The binder covers a surface of helix, strand and loop on a bacterial protein containing a dinitrogenase iron-molybdenum cofactor biosynthesis domain. It is an antibody Fv, with heavy- and light-chain residues prefixed H: and L:; target residues have no prefix. Numbering is sequential along each chain. No design was made or assayed, and all structures and binding effects are predictions.

Target: MKIAVASQNRKEITGHTGMCRKFWIYSIENDAIAGKDMLELTKDQSFHETSPLEPSPLDHVQVLIAGGMGTGLARRLQRKNIQALITKQTSPDQAVEDFLNGTLKTEALEPHEHGHEHGHHHHD

Starting design: VH: QVQLQETGGGLVQPGASMKLSCKASGFDFTRSAIYWVRQRPGQGLEWVAWIKPGTGTTDYNDKVKGRATITRDTSSNTAYLQMSSLTSEDTAVYYCARMGTTVDYWGQGTTVTVSS VL: DIVLTQTPLTLPVSPGQRATISCRASQSLYEYGKDQLQWYQQKPGQPPKLLVYWASKLASGVPARFSGSGSGTDFTLTIHPVEPEDFATYFCQQSLNARYTFGGGTKLEIK

Predicted structure:
């Protein structure tokens, strides 16, 4: 099993996955981390720069973990049978361990409450 | 080799407390979660609590919340489940487990009997 | 809590036949790409043993005569052909969140 974690700075989980080009790829054997490698996408390979139908170097993973993700990207991953998870956890290693043992706290992909913002956020 | 072993079961009186131990070996205890699952005689399985030994983070089934405390000692790779105010409904085999995504490891269980 | 309802409670079968066990969840267990539903086997005096994860994936060392299927709220464990060592109790379990719940169990008995 392979698990990807978005990590643009290589230290923490990245909050904006569409622009992220650096992903830790964890190789999992018997629910233990057996390997950890950095996958670096080219600019043209980022989710922001590619269509939902294009192949990605990340297509071989079973799970992708990030700090934030748009619903469009989440649906793109779902169609490729990749489980998309959003977490407030900041450590890539710990997020993978928590996923494997079933305790990773995840955030919903749903939009914020619509009543929060009404008709004013710009000047004329 | 992954192993878990429960101890501390036995006969207890209603209203008493118990403390069960789960000694673990063969895996990274501090990066895992340890689950306590119980099984009443002739019945199904019920999750009781879990602990992440590295952070001390816990969660409890609502049926035992307020009566149960799960702790650990990372130097001895041991998790503990303490419960108070025991009733006959707490009579069960108590398992500790390392429950993963693709593989689980379970102890053999320890039996707690709350005499009526 | 997520309630898992198993049917039947007792399933008598003869060795060599097909056994079909159902599990219904009180809400969808599907989480973007995976169904968070497991199957366990338990023999008397033993702890549970994981058979199937993510509804349809066999755990390591589990014979191919076991198969899981279904999605969303309705799931099935199939054993074909049933072997003498398969007479046991089977539980479904959900992992949609860390507050795991289990089905009430199905006892597979020799007919």
């Amino acid at each position: 099993m392979k698990i990807a974690v978005a990590s643009q700075n290589r230290k923490e989980i990245t909050g904006h996955t569409g622009m992220c080009r650096k992903f830790w790829i964890y190789s999992i054997e018997n629910d233990a981390i057996a390997g950890k490698d950095m996958l670096e996408l080219t600019k043209d390979q980022s989710f922001h720069e590619t269509s939902p139908l294009e192949p990605s170097p990340l297509d071989h993973v079973q799970v992708l973990i990030a700090g934030g993700m748009g619903t469009g990207l989440a649906r793109r991953l779902q169609r490729k049978n990749i489980q998309a998870l959003i977490t407030k956890q900041t450590s890539p290693d710990q997020a993978v361990e928590d996923f494997l043992n079933g305790t990773l706290k995840t955030e919903a992909l749903e939009p914020h409450e619509h009543g929060h913002e009404h008709g004013h956020h710009h000047h004329d | 080799q992954v192993q878990l072993q429960e101890t501390g079961g036995g006969l207890v009186q209603p209203g008493a407390s118990m403390k069960l131990s789960c000694k673990a070996s063969g895996f990274d205890f501090t990066r895992s979660a340890i689950y306590w699952v119980r099984q009443r005689p002739g019945q199904g399985l019920e999750w009781v609590a879990w602990i992440k030994p590295g952070t001390g983070t816990t969660d409890y089934n609502d049926k035992v919340k307020g009566r149960a405390t799960i702790t650990r000692d990372t130097s001895s790779n041991t998790a503990y489940l303490q419960m108070s105010s025991l009733t006959s409904e707490d009579t069960a085999v108590y398992y500790c487990a390392r429950m993963g995504t693709t593989v689980d490891y379970w102890g053999q269980g320890t039996t707690v009997t709350v005499s009526s | 809590d997520i309630v898992l309802t198993q049917t039947p409670l007792t399933l008598p079968v003869s060795p060599g036949q097909r056994a079909t066990i159902s599990c219904r969840a009180s809400q969808s267990l599907y989480e973007y790409g995976k169904d968070q539903l497991q199957w366990y086997q338990q023999k008397p005096g033993q702890p549970p043993k994981l058979l199937v994860y993510w509804a349809s994936k066999l755990a390591s060392g589990v014979p191919a005569r076991f198969s899981g299927s279904g999605s969303g709220t309705d799931f099935t464990l199939t054993i074909h052909p049933v072997e003498p060592e398969d007479f046991a109790t089977y539980f479904c379990q959900q992992s949609l969140n860390a507050r795991y719940t289990f089905g009430g169990g199905t006892k597979l008995e020799i007919k």

Each variant is built on and compared with the template, the best design up to that point.

## Variant 1

H:A33S and H:K52Y replace an alanine resting on N101 and a lysine that pairs with D98 and lies against T103. Our model estimates that the edits greatly diminish binding, and they are dropped. No reliable pose emerges. Tyrosine cannot form the salt bridge to D98, a plausible cost, though neither edit is isolated.

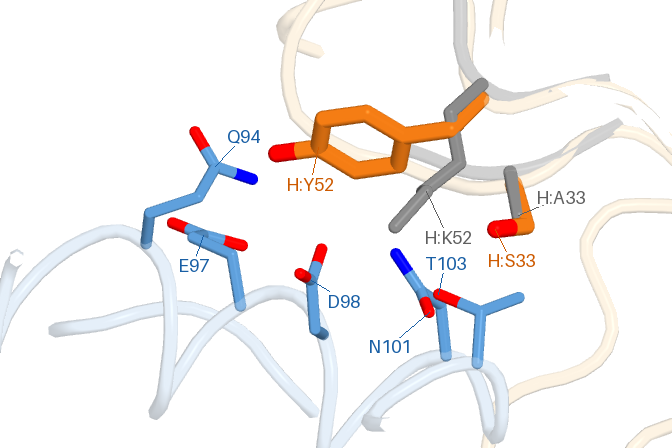
H:K52Y and H:A33S overlaid on the template's pose near D98, N101 and T103, with old side chains gray, new ones orange and target residues blue. In every panel, a dashed line is a polar contact in that particular model; the text goes by what most predictions agree on, which may be fewer bonds.

## Variant 2

L:E31Q, L:D35L and L:Y100F alter a glutamate grazing Q83 and T106, an aspartate with no lasting contact, and a tyrosine brushing N101 and G102. Predicted affinity goes up, and this variant becomes the template.

L:Q31 packs against L85 and hydrogen-bonds to T106, while L:L35 stays clear and L:F100 skims G102. Elsewhere, H:D59 gains a salt bridge to K105, although CDR-H3 loses some contacts around D31. Shedding two negative charges may suit a surface with several acidic residues, but the credit belongs to the set.

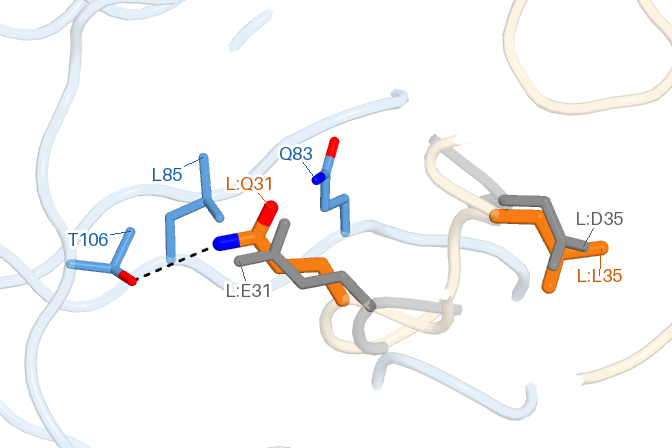
L:E31Q and L:D35L with target residues Q83, L85 and T106.

## Variant 3

H:Y35W, H:G100D and H:T101V change residues along one stretch of the target. H:Y35 hydrogen-bonds to the backbone of N101 and G102, H:G100 grazes D31 and L100, and H:T101 hydrogen-bonds to both of those. In predicted binding, the template holds a large advantage and is kept.

The variant has no dependable pose. Losing two hydroxyls, adding bulk or bringing an acid near D31 could each contribute.

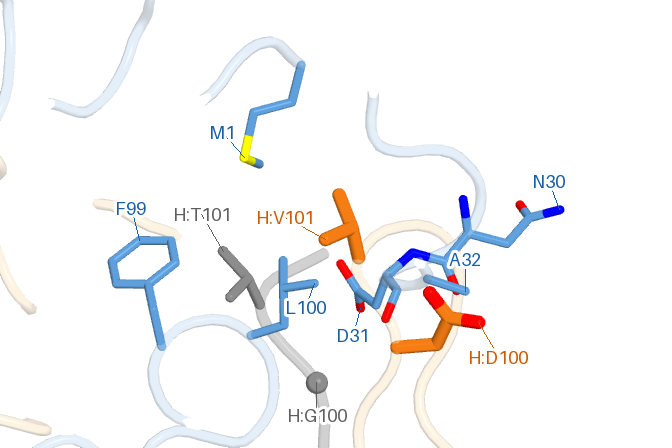
H:T101V and H:G100D overlaid on the template's pose near D31, F99 and L100.

## Variant 4

L:S28K, L:Q31F and L:N97Y replace a serine without stable contacts, the glutamine on L85 and T106, and an asparagine hydrogen-bonded to K105 and T106. The variant is predicted to bind less avidly than the template and is set aside.

The binder docks differently, with L:F31 against G72, L73 and R76, L:Y97 against G72 and R75, and L:K28 still free. Exchanging two amides for aromatic rings probably weakens the polar attachment at T106.

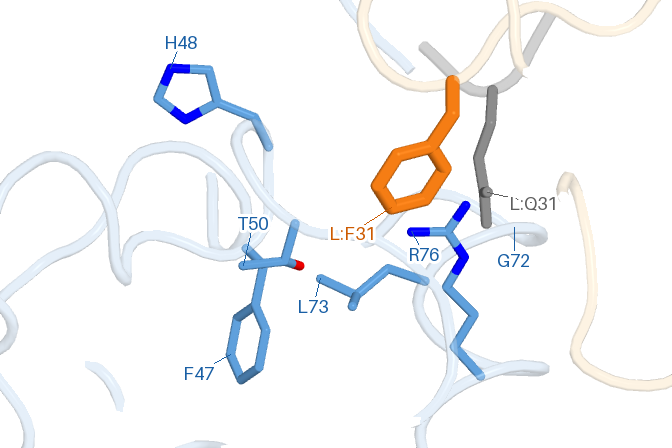
L:Q31F near G72, L73 and R76, with the template overlaid on the variant's pose.

## Variant 5

H:Y35N and L:Y32E remove two tyrosines. The first bonds to the N101 and G102 backbone; the second lies against A74, A84 and L109 and shares a backbone hydrogen bond with A84. Affinity is estimated to be far lower than that of the template, which stays.

The model finds no convincing pose. Asparagine may be too short to reach the target backbone, and glutamate would bring charge into a nonpolar patch.

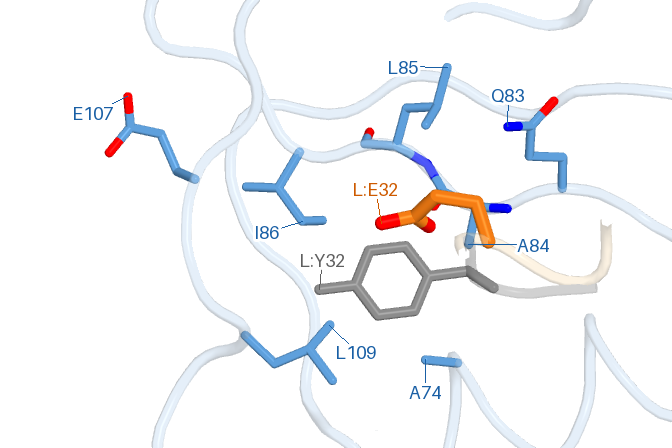
L:Y32E overlaid on the template's pose near A74, A84 and L109.

## Variant 6

L:Y32P alone replaces the tyrosine on A74, A84 and L109. Our model estimates that it boosts binding, and it is carried forward.

Proline keeps the backbone bond to A84 and the packing on L109. L:K34 loses its bond to N81, and L:W54 its contact with V63. Since contacts are lost, they do not explain the gain; proline may instead stiffen CDR-L1 in a suitable shape.

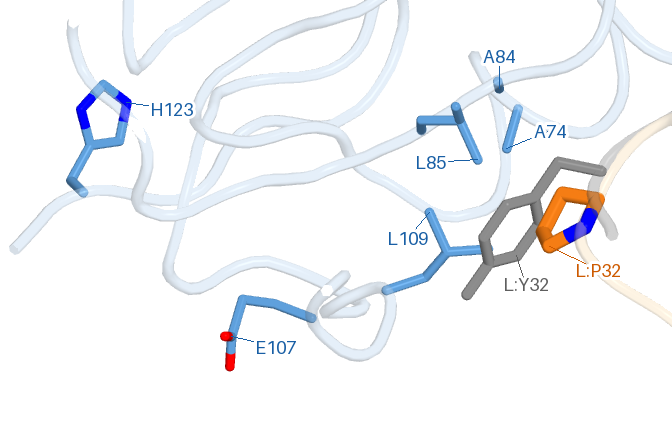
L:Y32P with target residues A74, A84 and L109.

## Variant 7

H:T101M replaces a threonine whose backbone bonds to D31 and L100 and whose hydroxyl also bonds to the L100 backbone. Predicted affinity is essentially flat, so the template is unchanged.

Methionine preserves both main-chain bonds and settles against M1, F99 and L100. This hydrophobic packing appears to offset the missing hydroxyl.

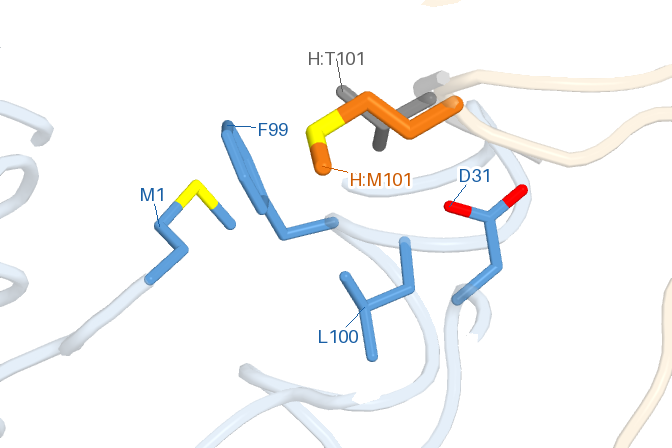
H:T101M with target residues M1, D31, F99 and L100.

## Variant 8

H:T101S, L:P32L and L:G33S alter the threonine on D31 and L100, the proline on A84 and L109, and a glycine skimming Q78, I82 and Q83. The computed binding comparison strongly favors the template, and the edits are discarded.

H:S101 retains threonine's hydrogen bonds. L:L32 packs against A84, L85 and L109 without the backbone bond, and L:S33 meets Q78 and bonds to the I82 and Q83 backbone. These added contacts do not account for the decline. Replacing both proline and glycine may disturb the loop's preferred shape.

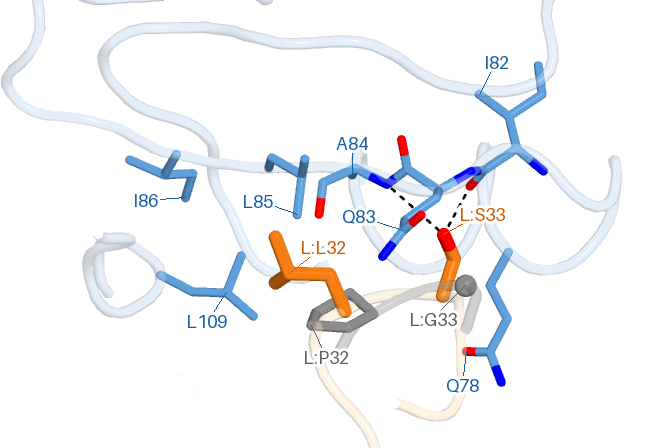
L:P32L and L:G33S with target residues Q78, I82, Q83, A84, L85 and L109.

## Variant 9

H:Y35E and L:P32V replace the tyrosine bonded to the N101 backbone and the proline on A84 and L109. The variant is expected to bind far less avidly than the template and is not retained.

Its pose is uncertain. Glutamate cannot ordinarily donate a hydrogen bond as tyrosine does. As in variants 3 and 5, replacing H:Y35 accompanies a large predicted loss, though always alongside other edits.

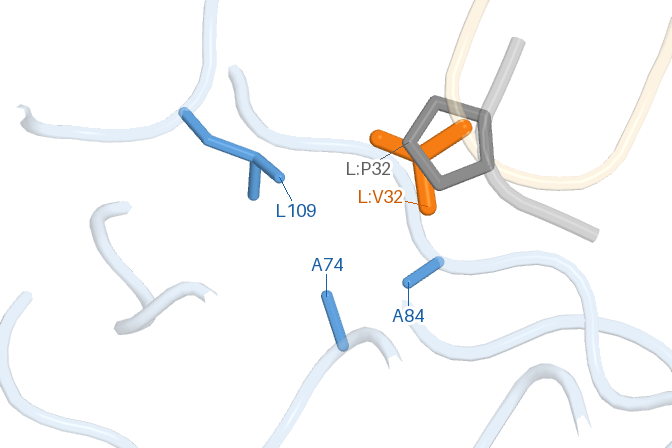
L:P32V with target residues A74, A84 and L109.

## Variant 10

H:A33T, H:W50L and H:D59Q change the alanine on N101, the tryptophan on T103 and the aspartate paired with K105. Estimated affinity is much lower than the template's, and the edits are abandoned.

The pose shifts: H:T33 only grazes T103, and H:L50 and H:Q59 lose steady contact. H:R98 gains bonds to D31, L100 and N101, but the H:Y35 bond to N101 and the H:K52 salt bridge to D98 disappear. Removing a broad ring and a charge pair probably loosens the hold on the loop bearing T103 and K105.

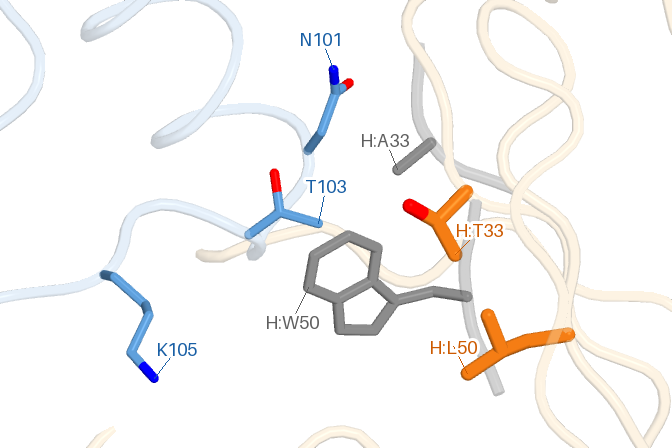
H:A33T and H:W50L with target residues N101, T103 and K105.

## Variant 11

H:G100K alone replaces the glycine that lightly contacts D31 and L100. Our model estimates that it sharply diminishes binding, so glycine stays.

No trustworthy pose results, even though lysine might have paired with D31. Together with the aspartate in variant 3, this suggests a lack of room, or a backbone shape that needs glycine, more than a charge preference.

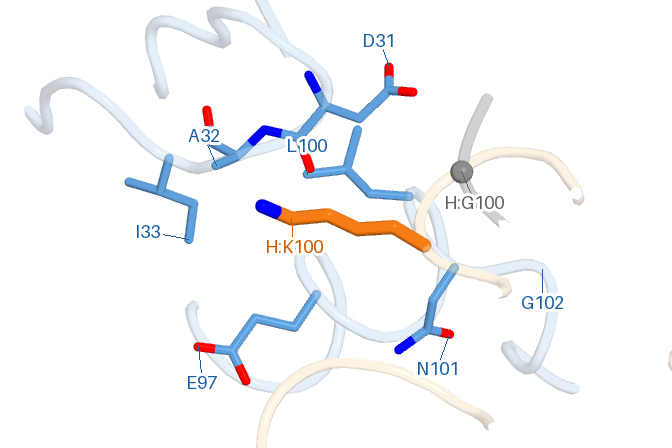
H:G100K overlaid on the template's pose near D31, E97, L100 and N101.

## Variant 12

H:M99S and L:R99K alter a methionine brushing L100 and N101 and an arginine close to the like-charged K105. Predicted affinity falls steeply, and the template stands.

H:S99 makes the same faint contacts, L:K99 has no stable partner, and the L:P32 bond to A84 is lost. These small changes leave the size of the drop unexplained; the original residues may support the binder's own loops.

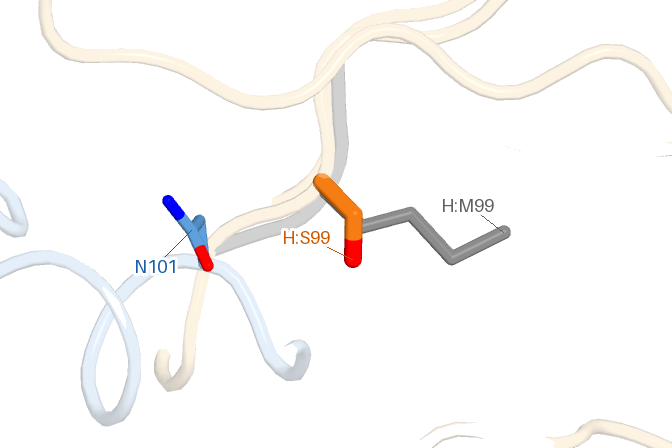
H:M99S with target residue N101.

## Variant 13

L:K34A and L:S95R replace a lysine lying against Q83 and a serine with no persistent target contact. In predicted binding the advantage goes to the variant, which becomes the template.

L:A34 only skims Q83, A84 and L85, while L:R95 reaches G102. The L:L35 backbone now bonds to Q83, and L:W54 gains packing on Q62 and V63, although L:P32 loses its bond to A84. Trimming the lysine may let the light chain settle against the strands, but the edits' effects cannot be separated.

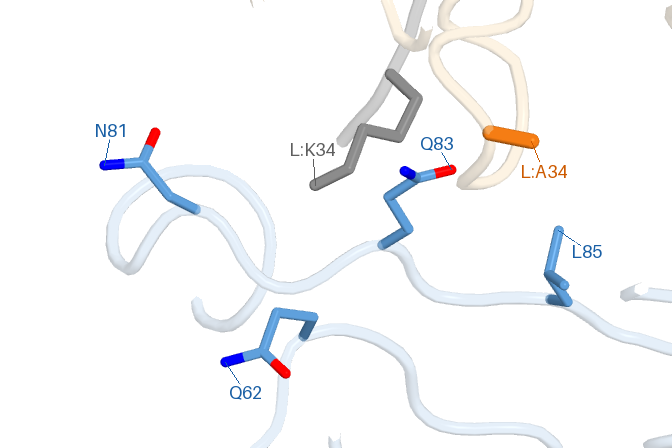
L:K34A with target residues Q62, N81, Q83 and L85.

## Variant 14

L:P32Y, L:G33L and L:A34N change the proline, now against E107 and A108, and two small residues grazing Q83, A84 and L85. The variant is predicted to bind about as well as the template, which is retained.

L:Y32 just reaches L109, L:L33 and L:N34 make no lasting contact, and the L:L35 bond to Q83 is lost. The contacts do not explain the tie, but it suggests that proline and glycine are not indispensable in this setting.

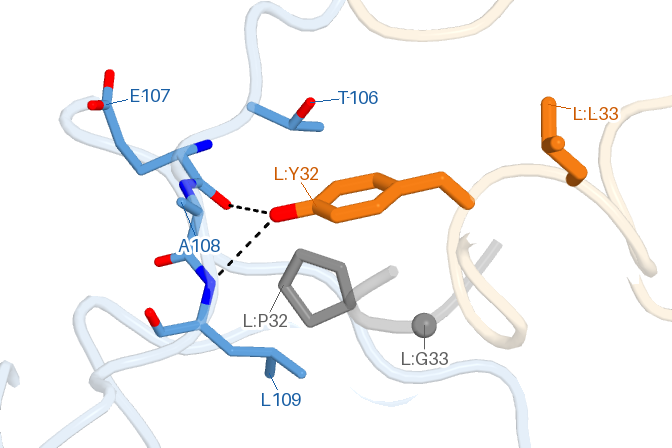
L:P32Y and L:G33L near T106, E107, A108 and L109, with the template overlaid on the variant's pose.

## The final design and what the target favors

Variant 13 is the best overall, with a confidently modelled interface and far stronger predicted binding than the starting design. It carries L:E31Q, L:Y32P, L:K34A, L:D35L, L:S95R and L:Y100F, and its heavy chain is unchanged.

Final design: VH: QVQLQETGGGLVQPGASMKLSCKASGFDFTRSAIYWVRQRPGQGLEWVAWIKPGTGTTDYNDKVKGRATITRDTSSNTAYLQMSSLTSEDTAVYYCARMGTTVDYWGQGTTVTVSS VL: DIVLTQTPLTLPVSPGQRATISCRASQSLYQPGALQLQWYQQKPGQPPKLLVYWASKLASGVPARFSGSGSGTDFTLTIHPVEPEDFATYFCQQRLNARFTFGGGTKLEIK

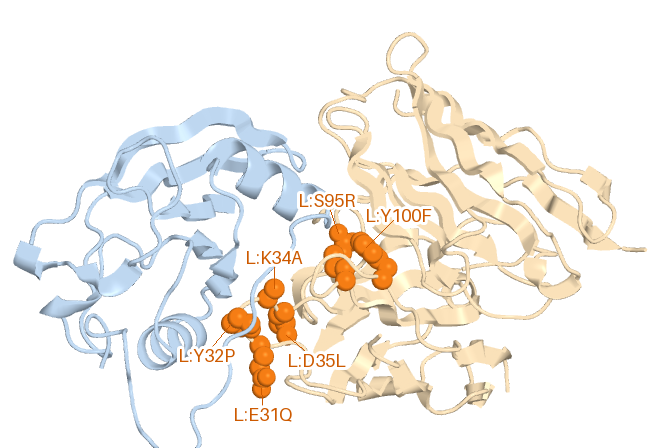
The final complex, with the target pale blue, the binder pale orange and side chains that differ from the start as orange spheres.

The predictions favor a heavy chain that meets E97 and D98 with the basic H:R31 and H:K52, and K105 with the acidic H:D59. They favor small H:A33 against N101, the H:Y35 hydroxyl on its backbone, and the broad H:W50 ring on T103. CDR-H3 holds D31 and L100 largely through backbone hydrogen bonds, with glycine preferred at H:100 and either threonine or methionine accepted at H:101.

On the light chain, the favored arrangement places aromatic L:W54 over M1, V63 and F99, polar L:N97 at K105 and T106, and L:R95 and L:F100 against G102. CDR-L1 fares well with neutral residues at L:31, L:34 and L:35 and proline at L:32, though it tolerates some variation.

The predictions argue most directly against lysine at H:100. From combined edits, they also caution against replacing H:Y35, H:W50 or H:M99, breaking the salt bridges to D98 and K105, and placing aromatic rings at both L:31 and L:97.